# Redesigning a minibinder against a DNA specificity domain

The surface covered here is a mixed one: an exposed strand edge with greasy patches beside it, ringed by polar loops and scattered charges. It belongs to the type I restriction modification DNA specificity domain-containing protein of *Anaerotignum propionicum*, whose family helps such enzymes recognize particular DNA sequences.

Target sequence: MLTLKSISSNGYIEKDLLEDYYATEKLNSNYISQKDDIIVRISSPYTAVLIDGTTEGFVISSYFTVIRSNKNKLLPEYLYWLLNNEETLKTIQKNNFGNILGSIRPQFFSDMEIFLLPLNEQQRISELNLLFMKEQKLLEDLKNEKKLKAKLVLEKYYGKMKGNR

On the target, the strand from Phe64 to Ser69 offers its backbone for pairing. To one side lie Ile104, Pro106 and Phe109; to another, Leu74, Ile114 and Leu116. Tyr31, Ile42 and Tyr63 add further hydrophobic surface. Arg41, Lys73 and Arg105 bring positive charge, while Glu25, Asp111 and Glu113 bring negative charge.

The binder is an 80-residue minibinder. Its strand 1 (around residues 13 to 19) pairs with the target strand, strand 2 (around 23 to 27) faces the target's Ser110 to Ile114 region, and helix 2 lies across the target's loops.

Starting design: DDDDDDDDDDVFFFDIDAVGDDGRVRVSHTMPAPSRARLRALRRRLRALRASGGDPEDIRLLQARIDYYEEFRELAERRQ

The two are predicted to dock like this:
């Protein structure tokens, strides 16, 4: 199940936080993630996440809204980048006027205007964004490993010093 | 018949057809507006959570979900 806890603030999914609740729920198959879906938190932070082949087939939490596109002129990867763009987030906050910690307004999606680049330019931006996101995830993973190593080294040293006295 | 809408999960969908050449994207809803029974159930859950002294973040998230449902219904009604 894709939950609020399974999504990083940077817009990627922490697969270790996913649970396999994908039982056969044939009645509501639209609530199962599909490749190229974009799921958006309806509460702040309004992070968008792109579903890929490793994150499809999970039940989507009711704390998201789902965007499925007919992809004739709009790449899902491009829309994903746009939705996480600082300008888009500012527009969402303006549309939430008087509701600072509230939900995103569904009218934001209904009235959304997208500058529709040629498909090759959409693809170029999307490929670059995904590469930057992969780099950011690797750096975060390395940072966490180094923090754990430092903790373990210091705990071992302290334990040795205590045991000597 | 009447229970089909009440049996749906609470996930809302926007289908996007990129049909405009002016940079606009046509958006539609794939789900009907949530039932008033669902809204009443969510409001009861919120009241219970507040009364029990629930986590403020859980209260905020549930309130946001209720507000989204209400705004979605209003949007659907204005289109008529």
């Amino acid at each position: 199940m894709l939950t609020l806890k399974s999504i990083s603030s940077n817009g990627y999914i922490e697969k270790d936080l996913l649970e396999d609740y994908y039982a056969t729920e044939k009645l509501n198959s639209n609530y199962i993630s599909q490749k190229d879906d974009i799921i958006v938190r309806i509460s702040s932070p309004y992070t968008a996440v792109l579903i890929d082949g490793t994150t499809e087939g999970f039940v989507i939490s009711s704390y998201f809204t789902v965007i499925r596109s007919n992809k004739n002129k709009l790449l899902p990867e491009y829309l994903y980048w746009l939705l996480n763009n600082e300008e888009t987030l500012k527009t969402i906050q303006k549309n939430n006027f008087g509701n600072i910690l509230g939900s995103i307004r569904p009218q934001f999606f209904s009235d959304m205007e997208i500058f529709l680049l040629p498909l090759n330019e959409q693809q170029r931006i999307s490929e670059l964004n995904l590469l930057f996101m992969k780099e950011q995830k690797l750096l975060e993973d390395l940072k966490n490993e180094k923090k754990l190593k430092a903790k373990l080294v210091l705990e071992k040293y302290y334990g040795k010093m205590k045991g000597n006295r | 018949d009447d229970d089909d809408d009440d049996d749906d999960d609470d996930v809302f969908f926007f289908d996007i057809d990129a049909v405009g050449d002016d940079g606009r994207v046509r958006v539609s809803h794939t789900m009907p507006a949530p039932s008033r029974a669902r809204l009443r159930a969510l409001r009861r859950r919120l009241r219970a959570l507040r009364a029990s002294g629930g986590d403020p973040e859980d209260i905020r998230l549930l309130q946001a979900r209720i507000d989204y449902y209400e705004e979605f219904r209003e949007l659907a009604e204005r289109r008529q």

The structures and binding effects described here were all computed; none was measured. Each mutant was compared with the baseline, meaning the best-ranked design up to that point.

## 1. p.Leu62Ile + p.Leu75Thr

Both mutations fell on binder helix 2, and together they gave a predicted loss, so the baseline was kept. Leu62 had only grazed the target's Tyr63, whereas Leu75 had rested against the target's Pro106. The mutant could not be placed reliably, so its new contacts are unknown. Threonine is smaller and more polar than leucine, which may have suited Pro106 less well, but the two mutations were not separated.

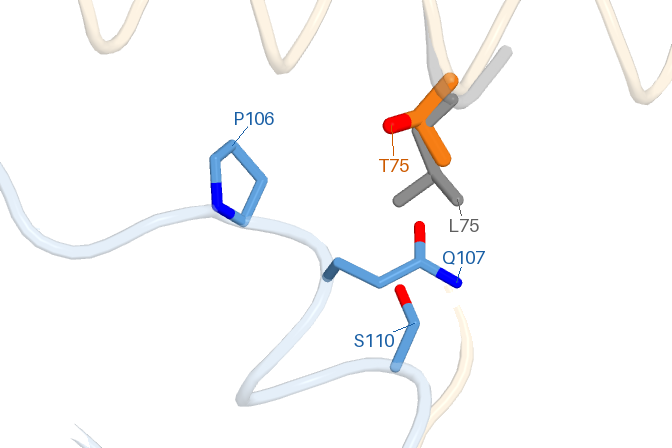
Binder mutation p.Leu75Thr near the target's Pro106, Gln107 and Ser110, with the old side chain in gray, the new one in orange and the target's residues in blue. These views use one predicted model apiece and draw its polar contacts as dashes; the description keeps to bonds found in a majority of the models.

## 2. p.Asp15Tyr + p.Ile16Ser

This strand 1 mutant scored below the baseline in the predictions, and the baseline stayed in place. Tyr15 gained packing on the target's Asn30, Val66 and Arg68, where Asp15 had made little contact. Ser16 gave up the packing Ile16 had on the target's Ile67, Ser69 and Leu74, and its backbone bonds moved from Arg68 and Asn70 to Val66, Ile67 and Arg68. The whole pose shifted, and binder Phe12 lost its backbone bonds to Thr65 and Val66. A likely contributor was the swap of a greasy side chain for a small polar one at position 16.

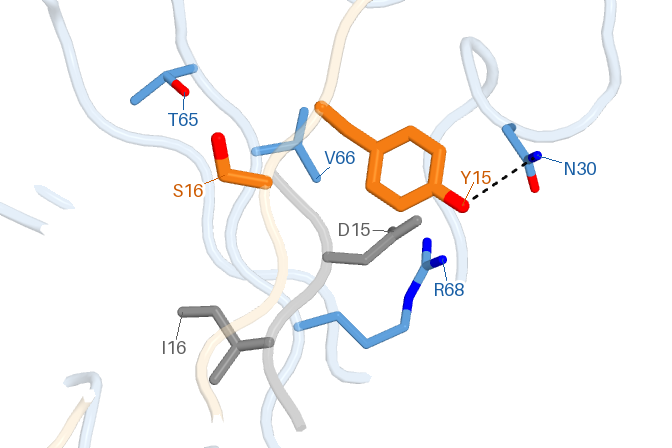
Binder mutations p.Ile16Ser and p.Asp15Tyr near the target's Asn30, Thr65, Val66 and Arg68, with the old binder laid onto the new pose.

## 3. p.Phe14Tyr + p.Leu61Val

The pair, one mutation on strand 1 and one on helix 2, was predicted to be neutral, and the baseline was not replaced. Tyr14 kept the backbone pairing with the target's Val66 and Arg68 and the packing on Phe109. It exchanged packing on Pro106 for a side-chain hydrogen bond to that residue's backbone. Val61 still reached the target's Leu4 and Tyr63, as Leu61 had. Both replacements resembled the originals, which probably explains the small net change.

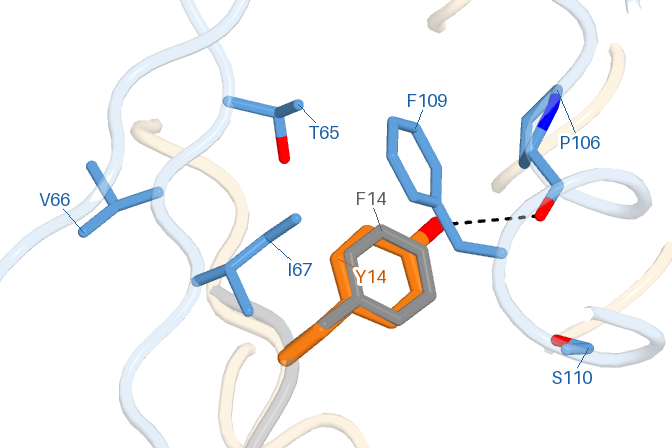
Binder mutation p.Phe14Tyr near the target's Thr65, Val66, Ile67, Pro106, Phe109 and Ser110.

## 4. p.Tyr68Arg

This single mutation on helix 2 carried a large predicted loss, leaving the baseline unchanged. Tyr68 had packed on the target's Ile42, Thr65, Ile104 and Pro106 while hydrogen bonding to Thr65. No dependable placement emerged for the arginine mutant. A plausible reason is that a charged side chain was a poor substitute for an aromatic one in this largely hydrophobic setting.

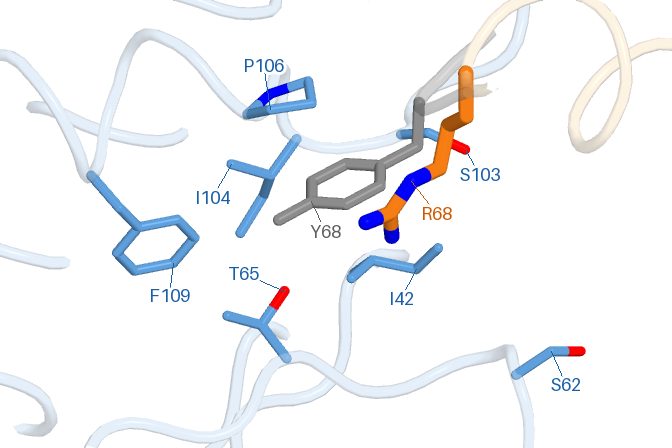
Binder mutation p.Tyr68Arg near the target's Ile42, Ser62, Thr65, Ser103, Ile104, Pro106 and Phe109.

## 5. p.Tyr68Met

Methionine at the same position was predicted to be strongly deleterious, and the baseline held. The contacts at stake were again those of Tyr68 with the target's Ile42, Thr65, Ile104 and Pro106, and again the mutant's pose was too uncertain to read. Methionine is hydrophobic but has neither an aromatic ring nor a hydroxyl, so greasiness alone may not have been enough.

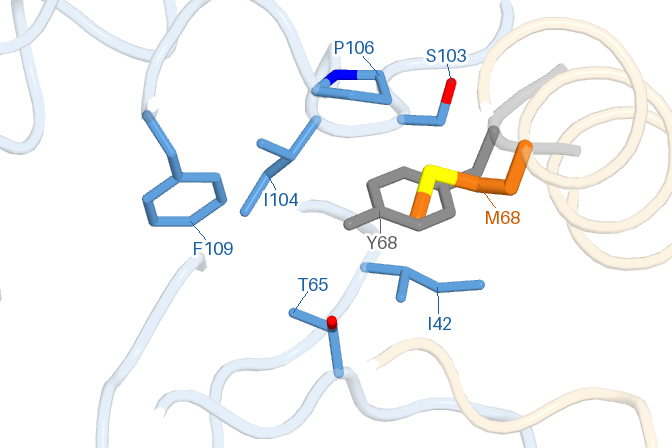
Binder mutation p.Tyr68Met near the target's Ile42, Thr65, Ser103, Ile104, Pro106 and Phe109.

## 6. p.Asp8Leu + p.Val25Pro

Combining a loop mutation with one on strand 2 was predicted to strengthen binding, and this mutant became the baseline. Leu8 sat at the margin of the target's Tyr21 and Tyr31, much as Asp8 had brushed Tyr31. Pro25 kept the contact Val25 had with the target's Ile114 and added Ser110 and Met112. Next to it, binder Arg24 traded its salt bridge with Glu113 for a hydrogen bond to the backbone of Asp111. The broader packing of Pro25 may have helped, although the pair leaves each mutation's share unknown.

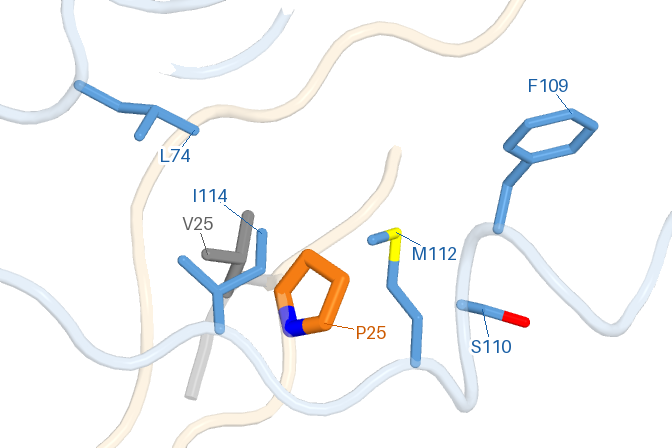
Binder mutation p.Val25Pro near the target's Leu74, Phe109, Ser110, Met112 and Ile114.

## 7. p.Ala64Ser + p.Tyr68Val

These two helix 2 mutations together scored far below the baseline in the predictions, so neither was carried forward. Ala64 had packed on the target's Ser103, and Tyr68 had kept its packing and its hydrogen bond to Thr65. The mutant had no trustworthy pose. Valine is much smaller than tyrosine and cannot form a side-chain hydrogen bond, a likely part of the loss, though Ser64 may have contributed.

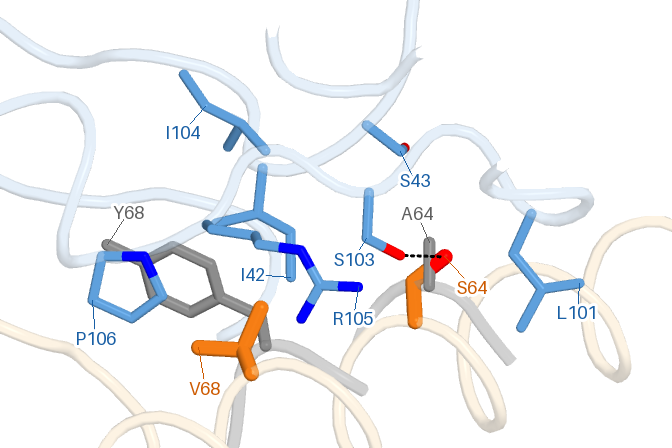
Binder mutations p.Tyr68Val and p.Ala64Ser near the target's Ile42, Ser43, Leu101, Ser103, Ile104, Arg105 and Pro106.

## 8. p.Val19Trp + p.Gly23Thr

With one mutation on each binder strand, the predicted effect was strongly negative, and the baseline remained. Val19 had packed on the target's Ile114 and Leu116, and Gly23 had paired backbone to backbone with Ile114. Neither replacement could be positioned with confidence. Both new side chains were larger, so crowding around Ile114 is a reasonable guess, but which one mattered more cannot be told.

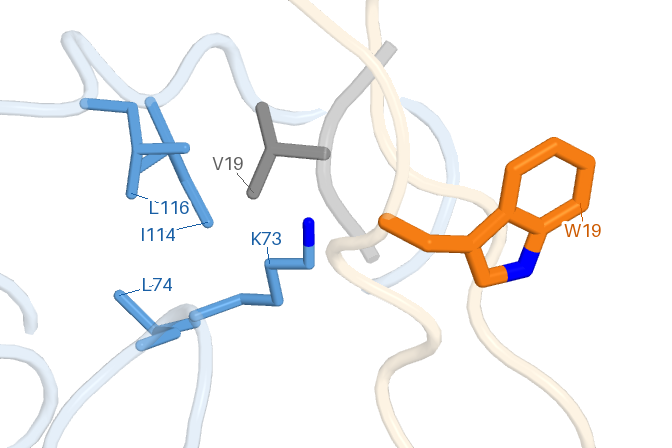
Binder mutation p.Val19Trp near the target's Lys73, Leu74, Ile114 and Leu116, with the mutant laid onto the earlier design's pose.

## 9. p.Ile16Gln + p.Arg60Leu

A strand 1 mutation and a helix 2 mutation together were predicted to weaken binding greatly, and the baseline was retained. Ile16 had packed on the target's Ile67 and Ser69 and paired through its backbone with Arg68 and Asn70. Arg60 had hydrogen bonded to the backbone of the target's Ser44 and packed on Leu101, despite lying near the like-charged Arg41. The mutant's own contacts could not be resolved. Polar glutamine in place of isoleucine, and loss of the arginine's hydrogen bond, are both possible causes.

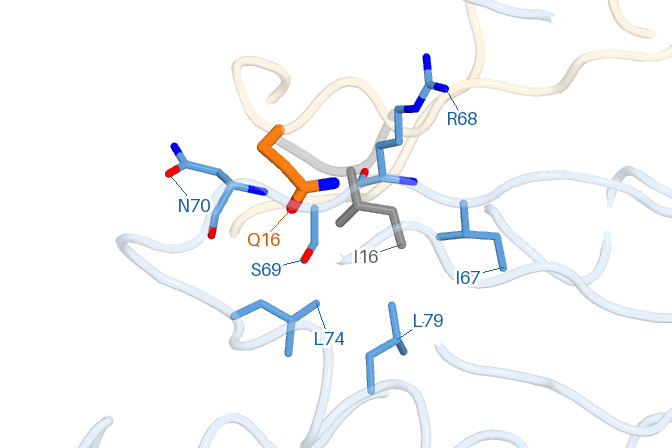
Binder mutation p.Ile16Gln near the target's Ile67, Arg68, Ser69, Asn70, Leu74 and Leu79, with the mutant laid onto the earlier design's pose.

## 10. p.Arg24Thr + p.Glu71Tyr

The predictions showed a loss for this strand 2 and helix 2 pair, and the baseline was kept. Arg24 had packed on the target's Asp111 and hydrogen bonded to its backbone; Thr24 found no lasting partner. Tyr71 still packed on Pro106 and added Gln107, but it gave up the salt bridge Glu71 had formed with the target's Arg105. Losing charged or polar partners at both sites probably outweighed the added packing.

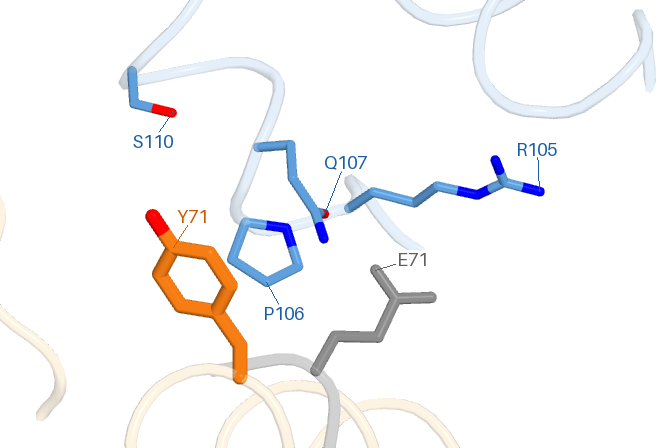
Binder mutation p.Glu71Tyr near the target's Arg105, Pro106, Gln107 and Ser110.

## 11. p.Leu8Met + p.Tyr68His

This loop and helix 2 pair brought a large predicted loss and was not adopted. Met8 made firmer contact than Leu8, packing on the target's Leu27 and Tyr31. His68 held on to Ile42 and Pro106 and hydrogen bonded to the backbone of Ile104, but both the packing on Thr65 and the hydrogen bond to it disappeared. The missing Thr65 contacts may be part of the reason, yet the contacts do not fully explain so large a drop.

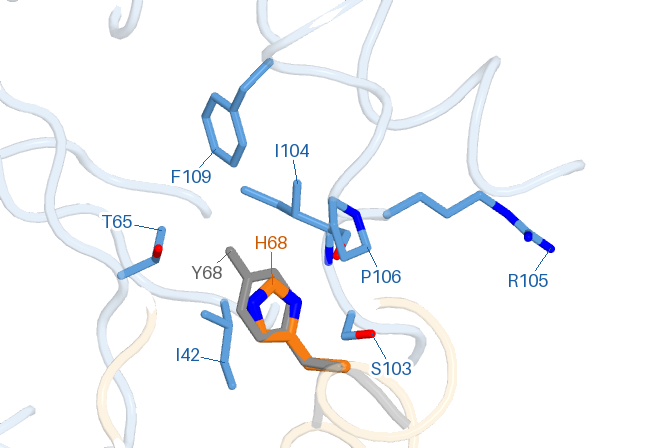
Binder mutation p.Tyr68His near the target's Ile42, Thr65, Ser103, Ile104, Arg105, Pro106 and Phe109.

## 12. p.Leu61Asp

On its own, this helix 2 mutation gave a predicted gain, and the mutant became the baseline. Leu61 had packed on the target's Leu4 and Tyr63. Asp61 kept Leu4, let go of Tyr63 and formed a hydrogen bond with Ser43. Elsewhere some contacts were exchanged: binder Phe12 picked up Ser62 and Thr65, while binder Pro25 lost Ile114. The polar side chain probably suited the target's serine better than leucine did.

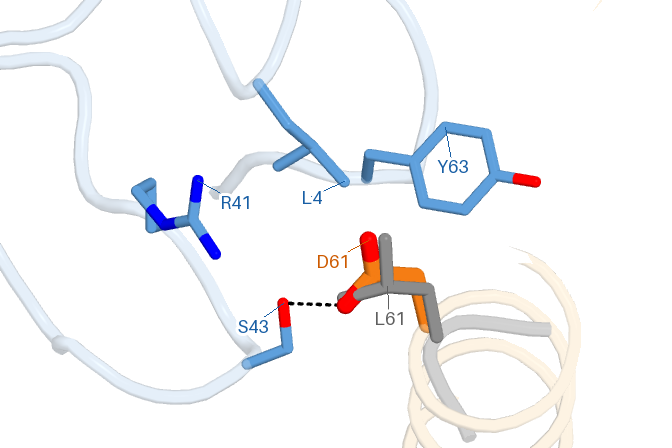
Binder mutation p.Leu61Asp near the target's Leu4, Arg41, Ser43 and Tyr63.

## 13. p.Asp10Lys + p.Phe14Arg

Placing two positive charges on the binder, in a loop and on strand 1, was predicted to be highly deleterious, and the baseline stood. Lys10 packed on the target's Tyr31 but lost the backbone pairing Asp10 had with Ser62. Arg14 retained its backbone bonds to Val66 and Arg68 and its packing on Phe109, but no longer packed on Thr65, Ile67 or Pro106. Replacing an aromatic side chain with a charged one among these hydrophobic residues was a likely contributor.

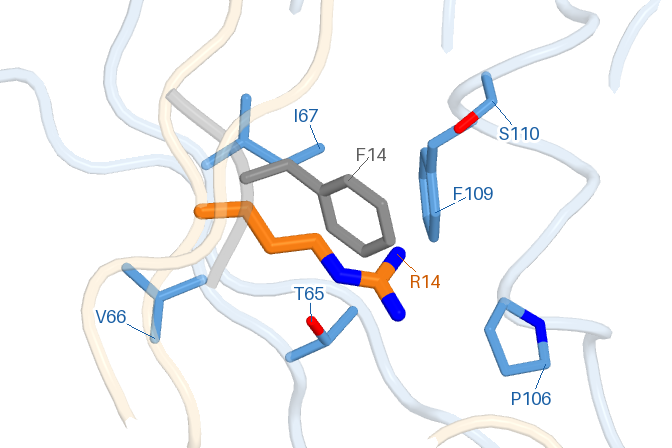
Binder mutation p.Phe14Arg near the target's Thr65, Val66, Ile67, Pro106, Phe109 and Ser110.

## 14. p.Phe12Tyr + p.Arg24Asp

For this loop and strand 2 pair the predicted effect was markedly negative, so the baseline carried on. Phe12 had packed on the target's Ser62 and Thr65 and paired with the backbone of Val66. Arg24 had lain against the target's acidic Asp111 and Glu113. The mutant yielded no pose worth interpreting. Asp24 would bring negative charge toward those two acids, a plausible source of repulsion, though the part played by Tyr12 is unknown.

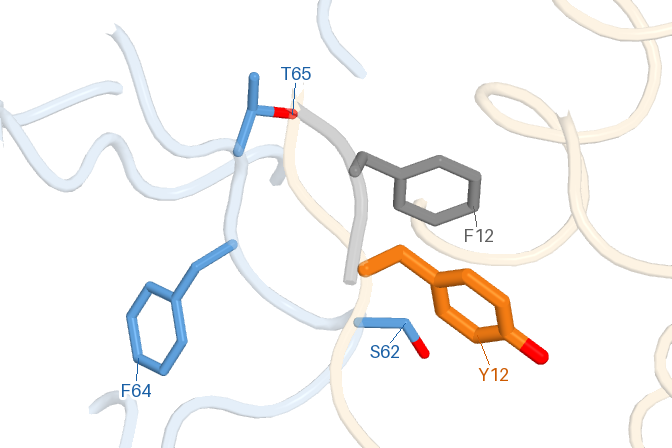
Binder mutation p.Phe12Tyr near the target's Ser62, Phe64 and Thr65, with the mutant laid onto the earlier design's pose.

## 15. p.Asp17Pro + p.Arg65Gln

This strand 1 and helix 2 mutant ranked far below the baseline in the predictions and was set aside. Gln65 preserved the contacts of Arg65, packing on the target's Ser62 and Tyr63 and hydrogen bonding to Ser62. Pro17, by contrast, lost the backbone hydrogen bond Asp17 had made to Asn70 and touched nothing steadily. The pose shifted, and binder Phe12 lost its packing on Ser62 and Thr65. Proline's limited capacity for backbone hydrogen bonding may have been the main problem.

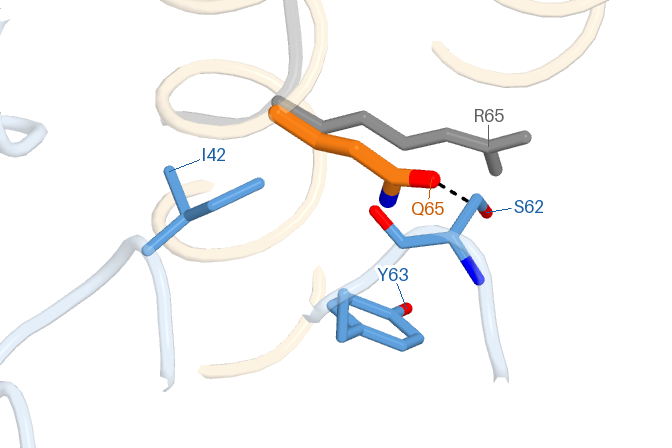
Binder mutation p.Arg65Gln near the target's Ile42, Ser62 and Tyr63.

## 16. p.Ala18Gly + p.Arg65Leu

Another strand 1 and helix 2 pair, this one was predicted to be beneficial, and it became the baseline. Gly18 stayed at the fringe of the target's Lys73 and Leu74. Leu65 gave up the hydrogen bond to Ser62 but packed on Ile42 and Tyr63. Next to Gly18, binder Asp17 gained a salt bridge with Lys73 and a hydrogen bond to Asn70, while a few contacts in the binder's loop were lost. Leucine's match to the hydrophobic Ile42 and Tyr63 may have helped, but the mutations were not tested apart.

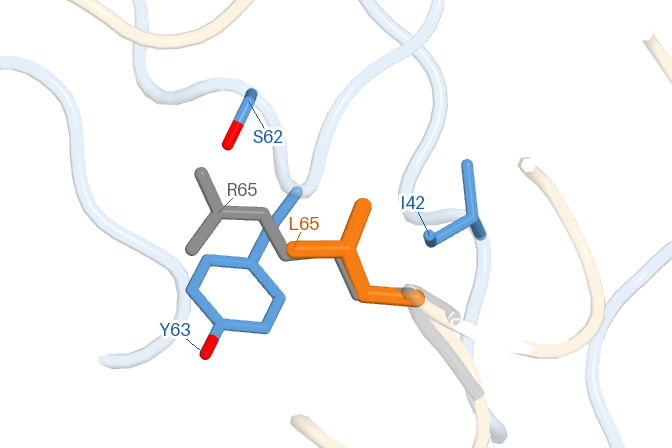
Binder mutation p.Arg65Leu near the target's Ile42, Ser62 and Tyr63.

## 17. p.Phe14Leu

Leucine at this strand 1 position was predicted to weaken binding, and the baseline was left as it was. Leu14 kept the backbone pairing with the target's Val66 and Arg68 and the packing on Thr65, Ile67 and Phe109, but no longer reached Pro106. Farther off, binder Asp9 lost a hydrogen bond to Ser62, while Asp61 gained a salt bridge with Arg41. The smaller, non-aromatic side chain probably filled the space beside Pro106 less well.

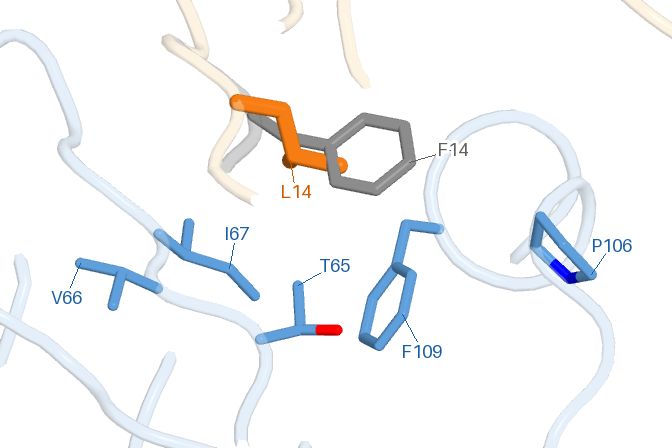
Binder mutation p.Phe14Leu near the target's Thr65, Val66, Ile67, Pro106 and Phe109.

## The best design

The overall best was the mutant from trial 16, which differs from the start by p.Asp8Leu, p.Ala18Gly, p.Val25Pro, p.Leu61Asp and p.Arg65Leu. It was predicted to bind far better than the starting design, with a confidently modelled interface.

Best design: DDDDDDDLDDVFFFDIDGVGDDGRPRVSHTMPAPSRARLRALRRRLRALRASGGDPEDIRDLQALIDYYEEFRELAERRQ

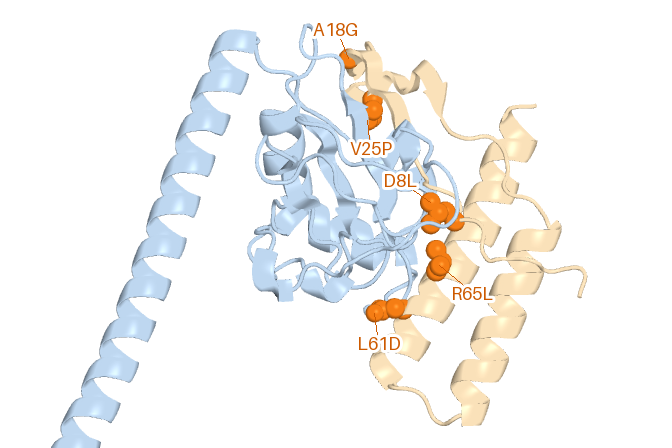
The whole final complex, with the target in pale blue, the binder in pale orange and the side chains that differ from the start as orange spheres.

## What this target wants from a binder

The predictions favored tyrosine at binder position 68, where it packs on the target's Ile42, Ile104 and Pro106 and hydrogen bonds to Thr65. Arginine and methionine each brought a large predicted loss alone, as did valine and histidine in pairs.

Position 14 favored a large aromatic. Phenylalanine fits among the target's Thr65, Ile67, Pro106 and Phe109, and tyrosine appeared tolerable in a neutral pair. Leucine was worse alone, and arginine accompanied a large loss. At position 16, isoleucine looked preferable to serine or glutamine, though both were tested only in pairs.

On helix 2, aspartate at 61 suited the target's Ser43, the clearest gain from a single mutation. Leucine at 65, facing Ile42 and Tyr63, came with a gain shared with glycine at 18. Leucine at 75 and glutamate at 71, which pairs with Arg105, also seem worth keeping, with less certainty.

On strand 2, proline at 25 arrived in a favorable pair with leucine at 8. Arginine at 24 fits beside the target's acidic Asp111, and both replacements tried there came with losses. Bulk at positions 19 and 23, and proline at 17, are best avoided on present evidence, although each was tested only alongside another mutation.

In short, the predictions favor aromatic and greasy side chains over the target's hydrophobic patches, an undisturbed strand pairing, and polar or charged groups only where the target offers a matching partner.